Reading the interface of a minibinder against a tail shaft protein

The target is a tail shaft protein from Lactobacillales, possibly a single domain of it. The binding site spans short helices and loops, where hydrophobic side chains lie among acidic ones.

Target sequence: MKKMKNALRKHYIAPYDPEHPDTVPEESAYLWIAKGVKESAPENDEDTDDAAYFDGDGTPEEIVISKKRGRSFEGHRDYGDAAQNYVADLEDAIGDELLCWYKEVQADGKQLKEGPARLSEIEIGDGEASEFESIKFKITWIKKPTKKAVVSAS

Starting binder, 65 residues: SLKKIIAKLKRLIRMTKQRMAEATAEVKRQGEGGKNWMAYILMFKQYKRRHAKLIAELEYYQAQQ

This is the structural model for those sequences.
Amino acid sequence: MKKMKNALRKHYIAPYDPEHPDTVPEESAYLWIAKGVKESAPENDEDTDDAAYFDGDGTPEEIVISKKRGRSFEGHRDYGDAAQNYVADLEDAIGDELLCWYKEVQADGKQLKEGPARLSEIEIGDGEASEFESIKFKITWIKKPTKKAVVSAS
Amino acid sequence: SLKKIIAKLKRLIRMTKQRMAEATAEVKRQGEGGKNWMAYILMFKQYKRRHAKLIAELEYYQAQQ
Repeated sequence: MKKMKNALRKHYIAPYDPEHPDTVPEESAYLWIAKGVKESAPENDEDTDDAAYFDGDGTPEEIVISKKRGRSFEGHRDYGDAAQNYVADLEDAIGDELLCWYKEVQADGKQLKEGPARLSEIEIGDGEASEFESIKFKITWIKKPTKKAVVSAS
Repeated sequence: SLKKIIAKLKRLIRMTKQRMAEATAEVKRQGEGGKNWMAYILMFKQYKRRHAKLIAELEYYQAQQ
């Protein structure tokens, strides 16, 4: 069977360093988004336009003119988790304070996507008094992420 | 109100200083080569920048009193 559980997809966030905006973070800069997180979902968006080109038959084609790529996360707030604590401390942040790096490894472990990103929609503390405290947040790449094959020795 | 804004800024400044100290302590605890060593260095830098912004904002509002 070639199907993989969603939990095998791995998610990592690294704090942003404006002094080195183009430097890919080292592995020790990444915090693992996993503990307490119950759900993740793609948050992708595409803008399109119609165009007809002289190398065609004059029929308009729908072309993708922009893409937003991201992921949303939802779970229970775990105060012992480094990734959650980092995200939670940014709840009231605005602008460039929300910049980060986001890395996502495919469930089969063979490919990753990595690039600078922005946190948004951070919500903490929702729910009834008898329920575990919630945490929700979204991470969106601010430009096209770099795709790489995973190196087994990394 | 102005009093509430200033009080909030003072709380945020105290929290940010605590986070800087916690990040520094974790860098020392893990040592170079630790699993999240660079993450805590970067957190410290981020908290330091946030602290500077909060101090500037506090000074602006205190001047309005």

Every structure and outcome here reflects how a prediction model sees the interface, and none was measured in a lab.

The binder has two helices joined by a loop. At the start, its second helix makes most of the contacts, lying against target P15, A29, L31 and Y86, while R19 in its first helix pairs with target D89. Mutations always refer to the binder. Each step is made on, and compared with, the best design so far, called the current lead.

1. What do L12M and Q46V do together? L12, in the first helix, has no steady target contact, while Q46, in the second, hydrogen bonds to target Y86 and the E97 backbone. The pair is predicted to be helpful and gives a new lead. M12 reaches target D92, and V46 gives up the hydrogen bonds but still rests against Y86. A nonpolar neighbor may suit that ring, though either mutation could account for the gain.

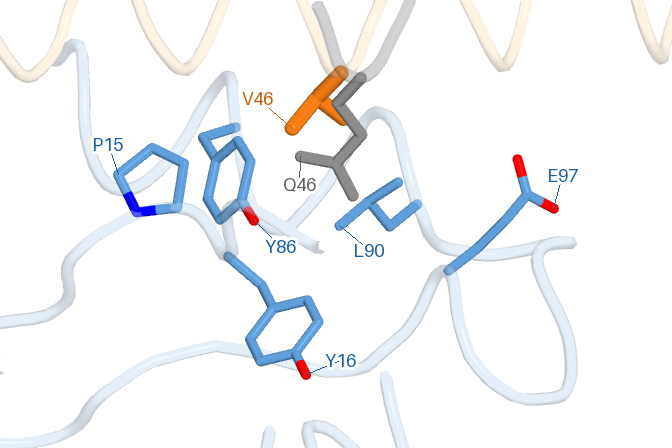
Q46V near target Y86, L90 and E97, with the old side chain gray, the new one orange and target residues blue. Here and below, any dashes link polar atoms that lie close in one sampled model; a bond that most other predictions lack is treated as absent in the text.

2. How does the current lead respond to N36K and M38Y? Loop residue N36 hydrogen bonds to the target's Y30 backbone, and M38, early in the second helix, lies against target E26, S28 and A29. The variant is a poorer predicted binder and is set aside. Y38 keeps those neighbors, but K36 only grazes target S28 and L31, so a looser loop may be responsible.

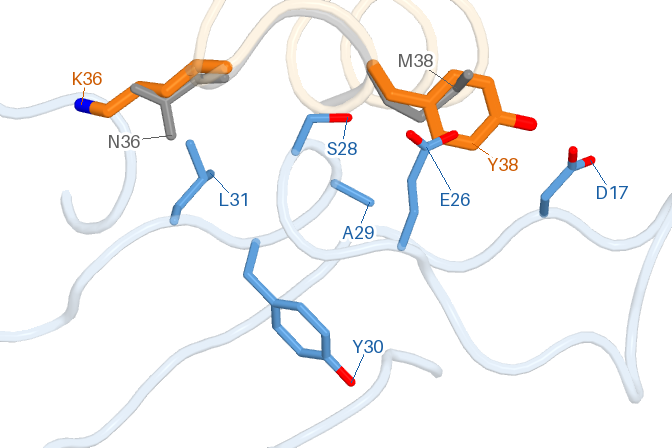
M38Y and N36K beside target E26, S28, A29, Y30 and L31.

3. What about M38L with K53E? M38 covers target E26, S28 and A29, and K53, farther along the second helix, forms a salt bridge with target E97. This combination is predicted to be harmful, so the lead stands. L38 keeps similar contacts, whereas E53 puts a negative charge next to E97, making repulsion the likelier cause.

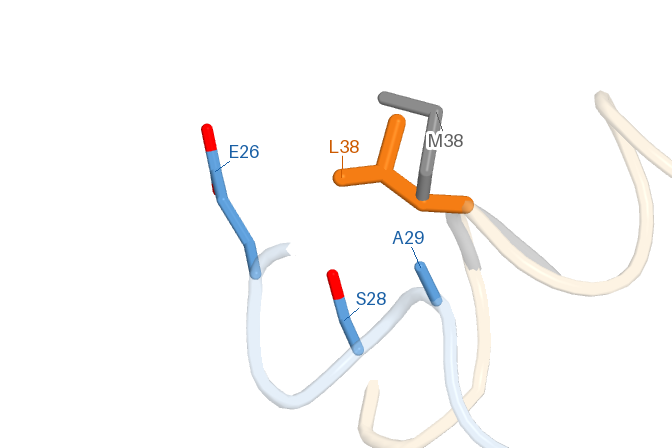
M38L against target E26, S28 and A29.

4. What follows from N36L and K53R? N36 bonds to the target's Y30 backbone, and K53 pairs with target E97. The result is a better predicted binder, and both mutations carry forward. L36 lies against target L31, while R53 keeps the salt bridge and also reaches target I94. The added packing plausibly outweighs the lost hydrogen bond and the first helix's lost contacts with target D92.

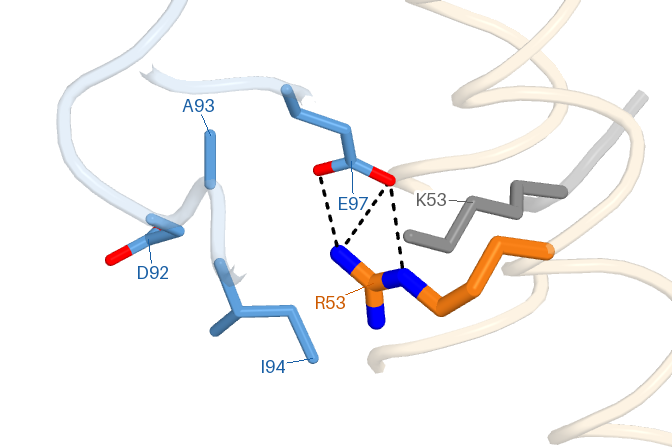
K53R among target D92, A93, I94 and E97.

5. How do K45Y and Y47K fare in the second helix? K45 forms salt bridges with target D17 and E19, and Y47 hydrogen bonds to target D89. They are predicted to be very harmful and are dropped. K47 makes a salt bridge with D89, but Y45 finds no steady partner. The new charge pair probably cannot make up for releasing the target's acidic loop.

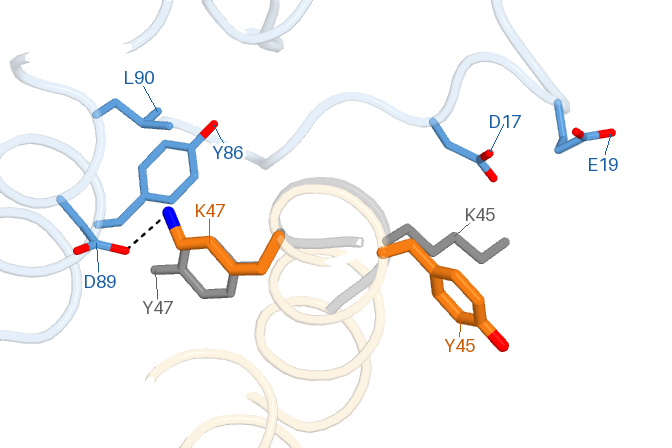
Y47K and K45Y with target D17, E19, Y86 and D89.

6. What happens with G34S and R53Y? G34, in the loop, skims target S28, while R53 touches target I94 and pairs with E97. This is a far poorer predicted binder, and the lead is unchanged. S34 stays peripheral, and Y53 hardly reaches either of arginine's partners. Losing both charge pairing and packing at position 53 is the likely cost.

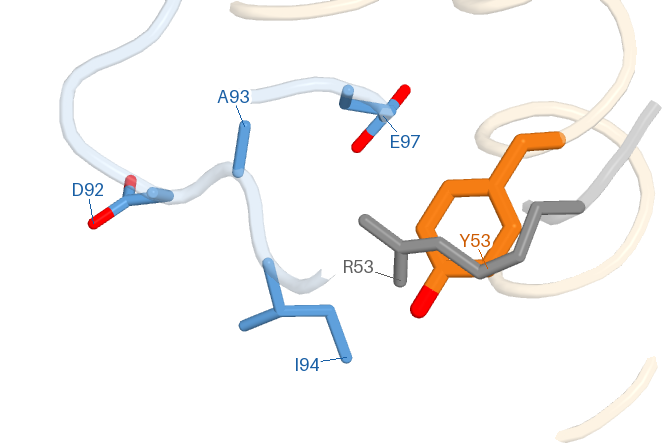
R53Y near target I94 and E97.

7. What is the effect of R50E with R53G? Both arginines form salt bridges from the second helix to target E97, with R50 also touching target A93 and R53 touching target I94. The change is predicted to be very harmful and is not kept. The variant cannot be placed reliably, so its contacts are unknown. Removing positive charges and adding a negative one would be expected to suit this acidic patch badly.

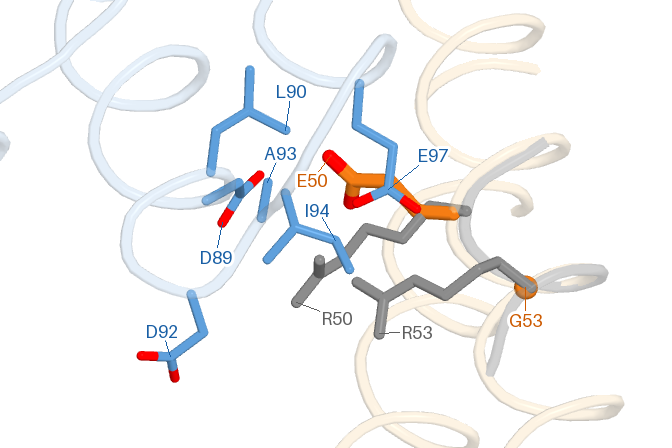
R50E and R53G laid onto the earlier design's pose, near target A93, I94 and E97.

8. Where do G34Y and A39Y take the design? G34 brushes target S28, and A39, in the second helix, sits against target A29 and L31 with a backbone hydrogen bond to S28. A much poorer predicted binder results, leaving the lead in place. Y34 remains marginal. Y39 adds contacts with target P15 and Y86, but binder M43 loses target L31 and binder Y47 loses its hydrogen bond to target D89. The large ring may unsettle its neighbors.

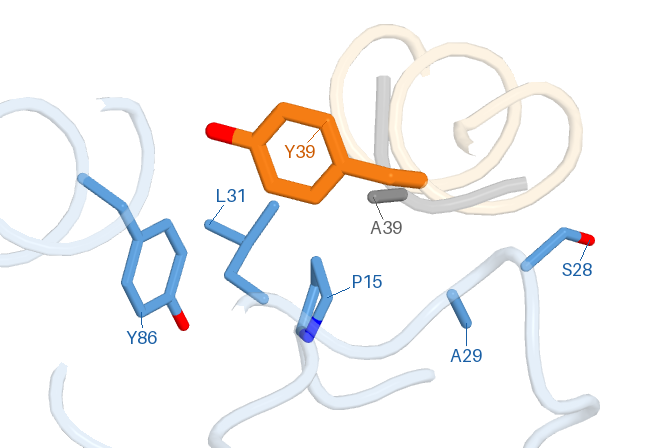
A39Y among target P15, A29, L31 and Y86.

9. What comes of K45G and R49E? K45 pairs with target D17 and E19, and R49, a turn along the helix, touches target P18 and bonds to the Y16 backbone. The pair is predicted to be strongly harmful and is discarded. Neither new residue holds a steady contact. As in step 5, the grip on the acidic loop is weakened, and glycine may also destabilize the helix.

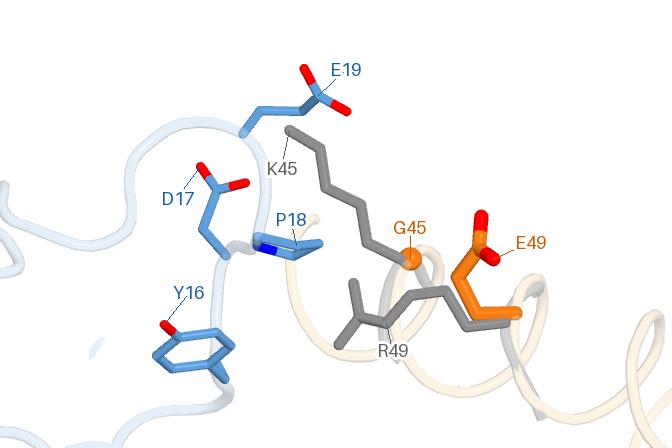
R49E and K45G facing target Y16, D17, P18 and E19.

10. How does M43Y with R50K compare? M43, in the second helix, lies against target L31 and Y86, while R50 contacts target A93 and E97. The variant is a far poorer predicted binder, so the lead stays. No dependable pose emerges to explain why. A rigid tyrosine might fit badly where flexible methionine sits, but the lysine could also contribute.

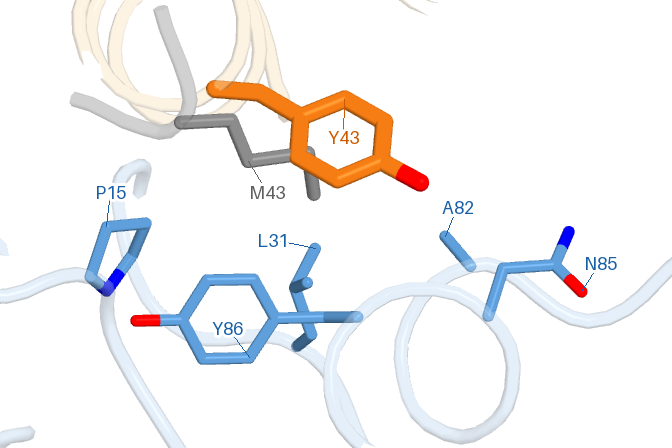
M43Y with target P15, L31, A82 and Y86.

11. What do L36F and A39V bring? L36 rests on target L31, and A39 sits close against target A29 and L31. Together they are predicted to be very harmful, and neither is retained. The binder's placement is too uncertain for contacts to be read. Both mutations add bulk around the same target leucine, so crowding is a reasonable guess.

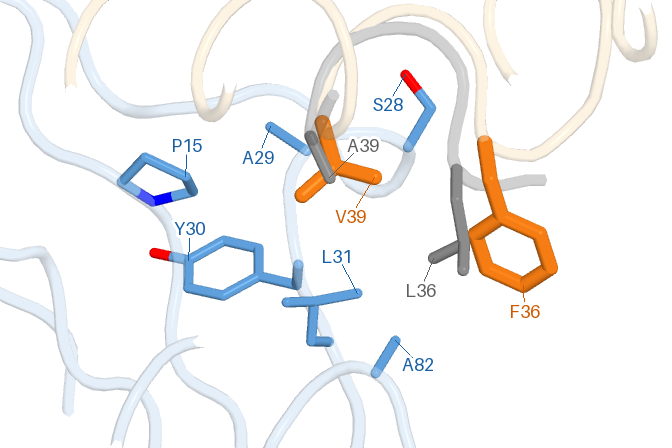
A39V and L36F around target A29, Y30 and L31.

12. What if the mutations are K35Y and M38R? Loop residue K35 makes only glancing contact with target E27 and S28, while M38 covers target E26, S28 and A29. This poorer predicted binder does not replace the lead. Y35 stays at the margin, and R38 loses both the contact with E26 and the hydrogen bonds to S28. Despite the nearby acid, arginine seems to seat this end of the helix less well.

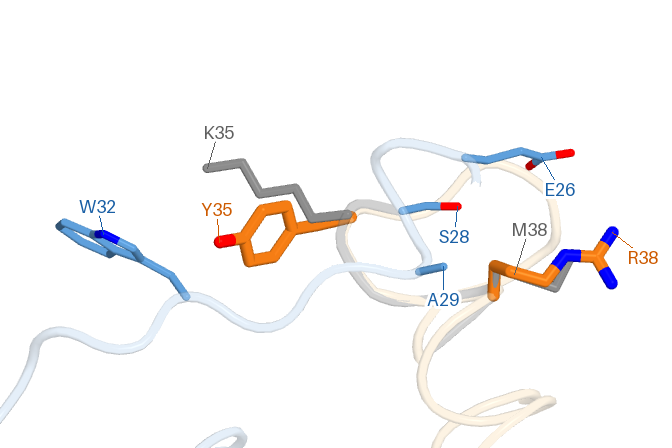
M38R and K35Y near target E26, S28, A29 and W32.

13. How do M12L and R50M turn out? M12 now only brushes target D92, and R50 lies against target A93 and forms a salt bridge with E97. They are predicted to be helpful, and the variant becomes the current lead. M50 keeps the packing without the charge, and the restored L12 meets target D92. Binder K8 and R53 also gain polar contacts with D92, and binder M15 settles against target D89. The whole patch may fit more closely, though neither mutation is tested alone.

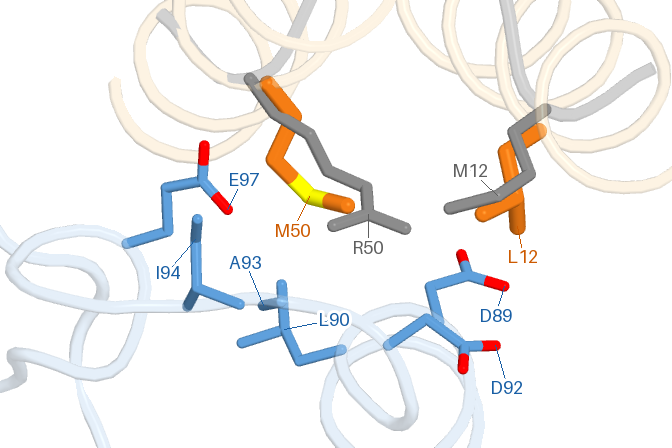
R50M and M12L beside target D89, D92, A93 and E97.

14. What results from M38T and R49V? M38 lies on target E26, S28 and A29, and R49 holds the target's Y16 backbone and P18. The pair is predicted to be harmless, ranking about level with the lead, which stays. T38 keeps the packing and hydrogen bonds to E26 and S28, while V49 merely skims target E97. Either the contacts of R49 are dispensable or threonine offsets their loss.

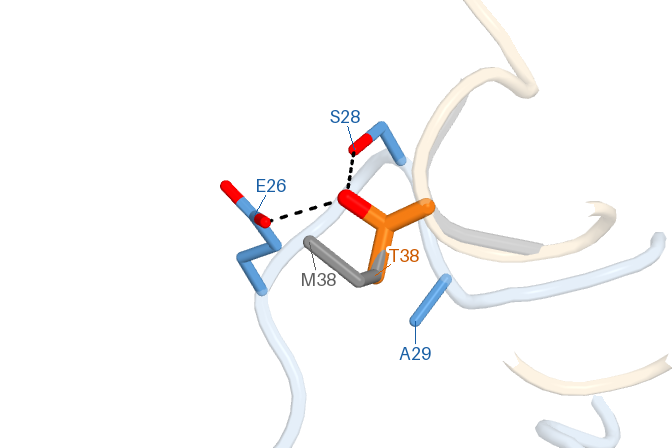
M38T against target E26, S28 and A29.

15. What do M15F and M50Y change? M15, in the first helix, touches target D89, and M50 touches target A93 and E97. The variant is neither a better nor a poorer predicted binder and is not adopted. F15 keeps its partner. Y50 additionally reaches target L90 and D92 and bonds to the A93 backbone, but binder R53 loses its bond to the target's D92 backbone. The gains and the loss may cancel.

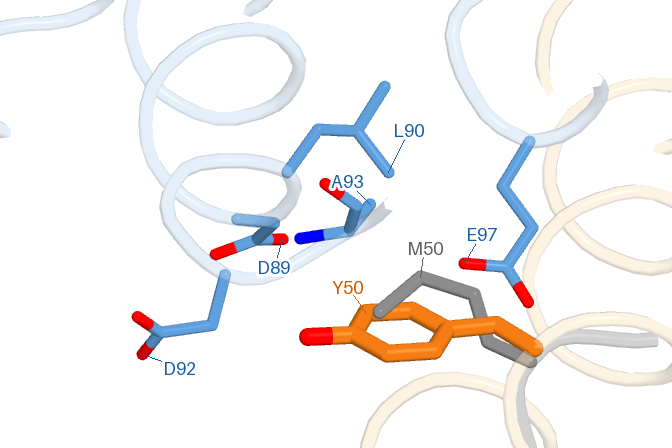
M50Y among target L90, D92, A93 and E97.

16. And M15F with M50R? Again M15 starts against target D89, and M50 against target A93 and E97. This pairing is predicted to be harmful, and the lead holds. R50 forms salt bridges with target D92 and E97, yet binder Y47 leaves target Y86 and binder R53 loses its backbone partner. Since step 15 shares F15, the comparison favors tyrosine over arginine at position 50, perhaps because uncharged packing disturbs the neighbors less.

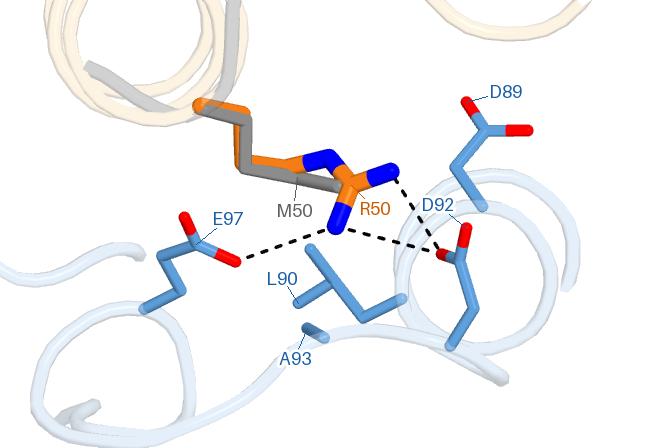
M50R near target D92, A93 and E97.

17. How does the design take R53E and E57D? R53 engages target D92, I94 and E97, while E57, a turn farther on, just reaches target I94. The outcome is a poorer predicted binder, which is set aside. E53 faces the like charge of target E97, D57 has no steady contact, and binder L12 slips off target D92. Repulsion is again the probable reason, as in step 3.

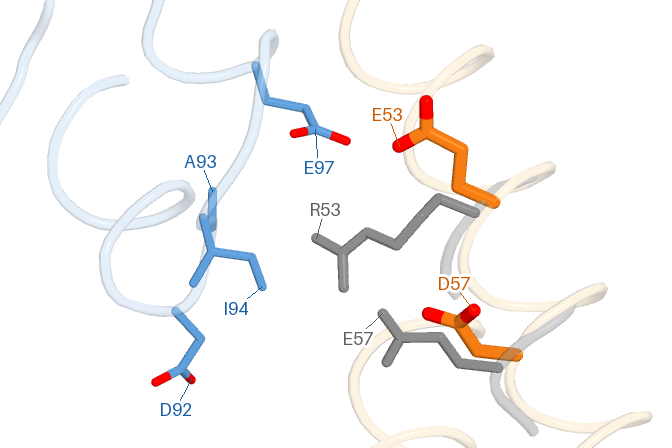
R53E and E57D with target D92, I94 and E97.

18. What happens with M38L and A39W? M38 covers target E26, S28 and A29, and A39 fits against target A29 and L31. The mutations are predicted to be very harmful and are not carried forward. W39 spreads onto target I13, A14, P15 and Y86, but binder M43 loses target L31 and L38 loses target E26. As in step 8, a big ring appears to win contacts at its neighbors' expense.

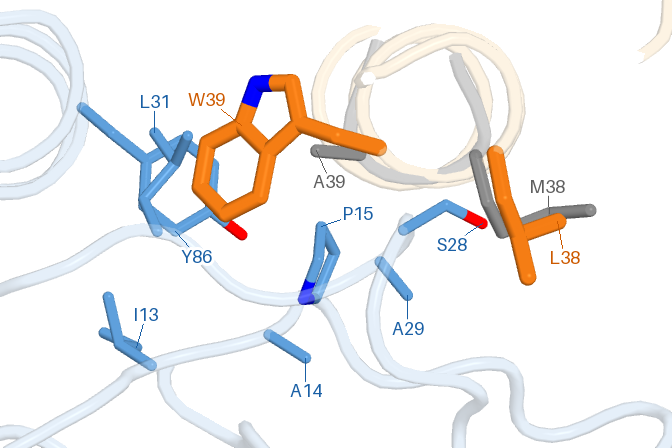
A39W and M38L among target I13, P15, A29, L31 and Y86.

The best design overall is the lead from step 13, which differs from the start by N36L, Q46V, R50M and K53R. It is a far better predicted binder than the start, and its interface is modelled with confidence.

Final sequence: SLKKIIAKLKRLIRMTKQRMAEATAEVKRQGEGGKLWMAYILMFKVYKRMHARLIAELEYYQAQQ

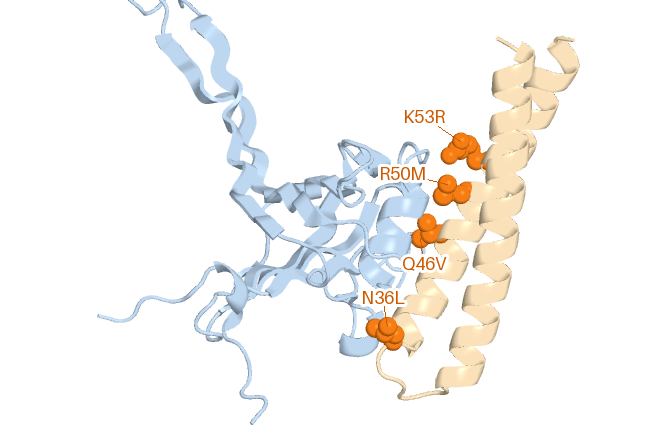
The whole final complex, with the target pale blue, the binder pale orange and side chains that differ from the start as orange spheres.

The predictions favor a closely fitted nonpolar center with positive charges on either side, although paired mutations leave individual contributions uncertain. In the center, binder L36, A39, L42, M43 and V46 cover target P15, A29, L31 and Y86. Position 39 appears to need a small side chain, since every variant with a larger one ranks far lower. At position 38, methionine serves, and threonine seems acceptable.

On the flanks, the predictions favor binder K45 facing target D17 and E19, and binder R53 facing target I94 and E97. Binder R19 and Y47 hold target D89, while binder K8 and L12 meet target D92. Position 50 does well with methionine or tyrosine despite its acidic surroundings, and position 49 may tolerate losing its arginine.

The changes to avoid are added bulk around target L31, loss of positive charge at binder positions 45 and 53, and acidic side chains facing the target's acidic patches. In these models, an extra contact or salt bridge is of little use when it displaces those its neighbors already make.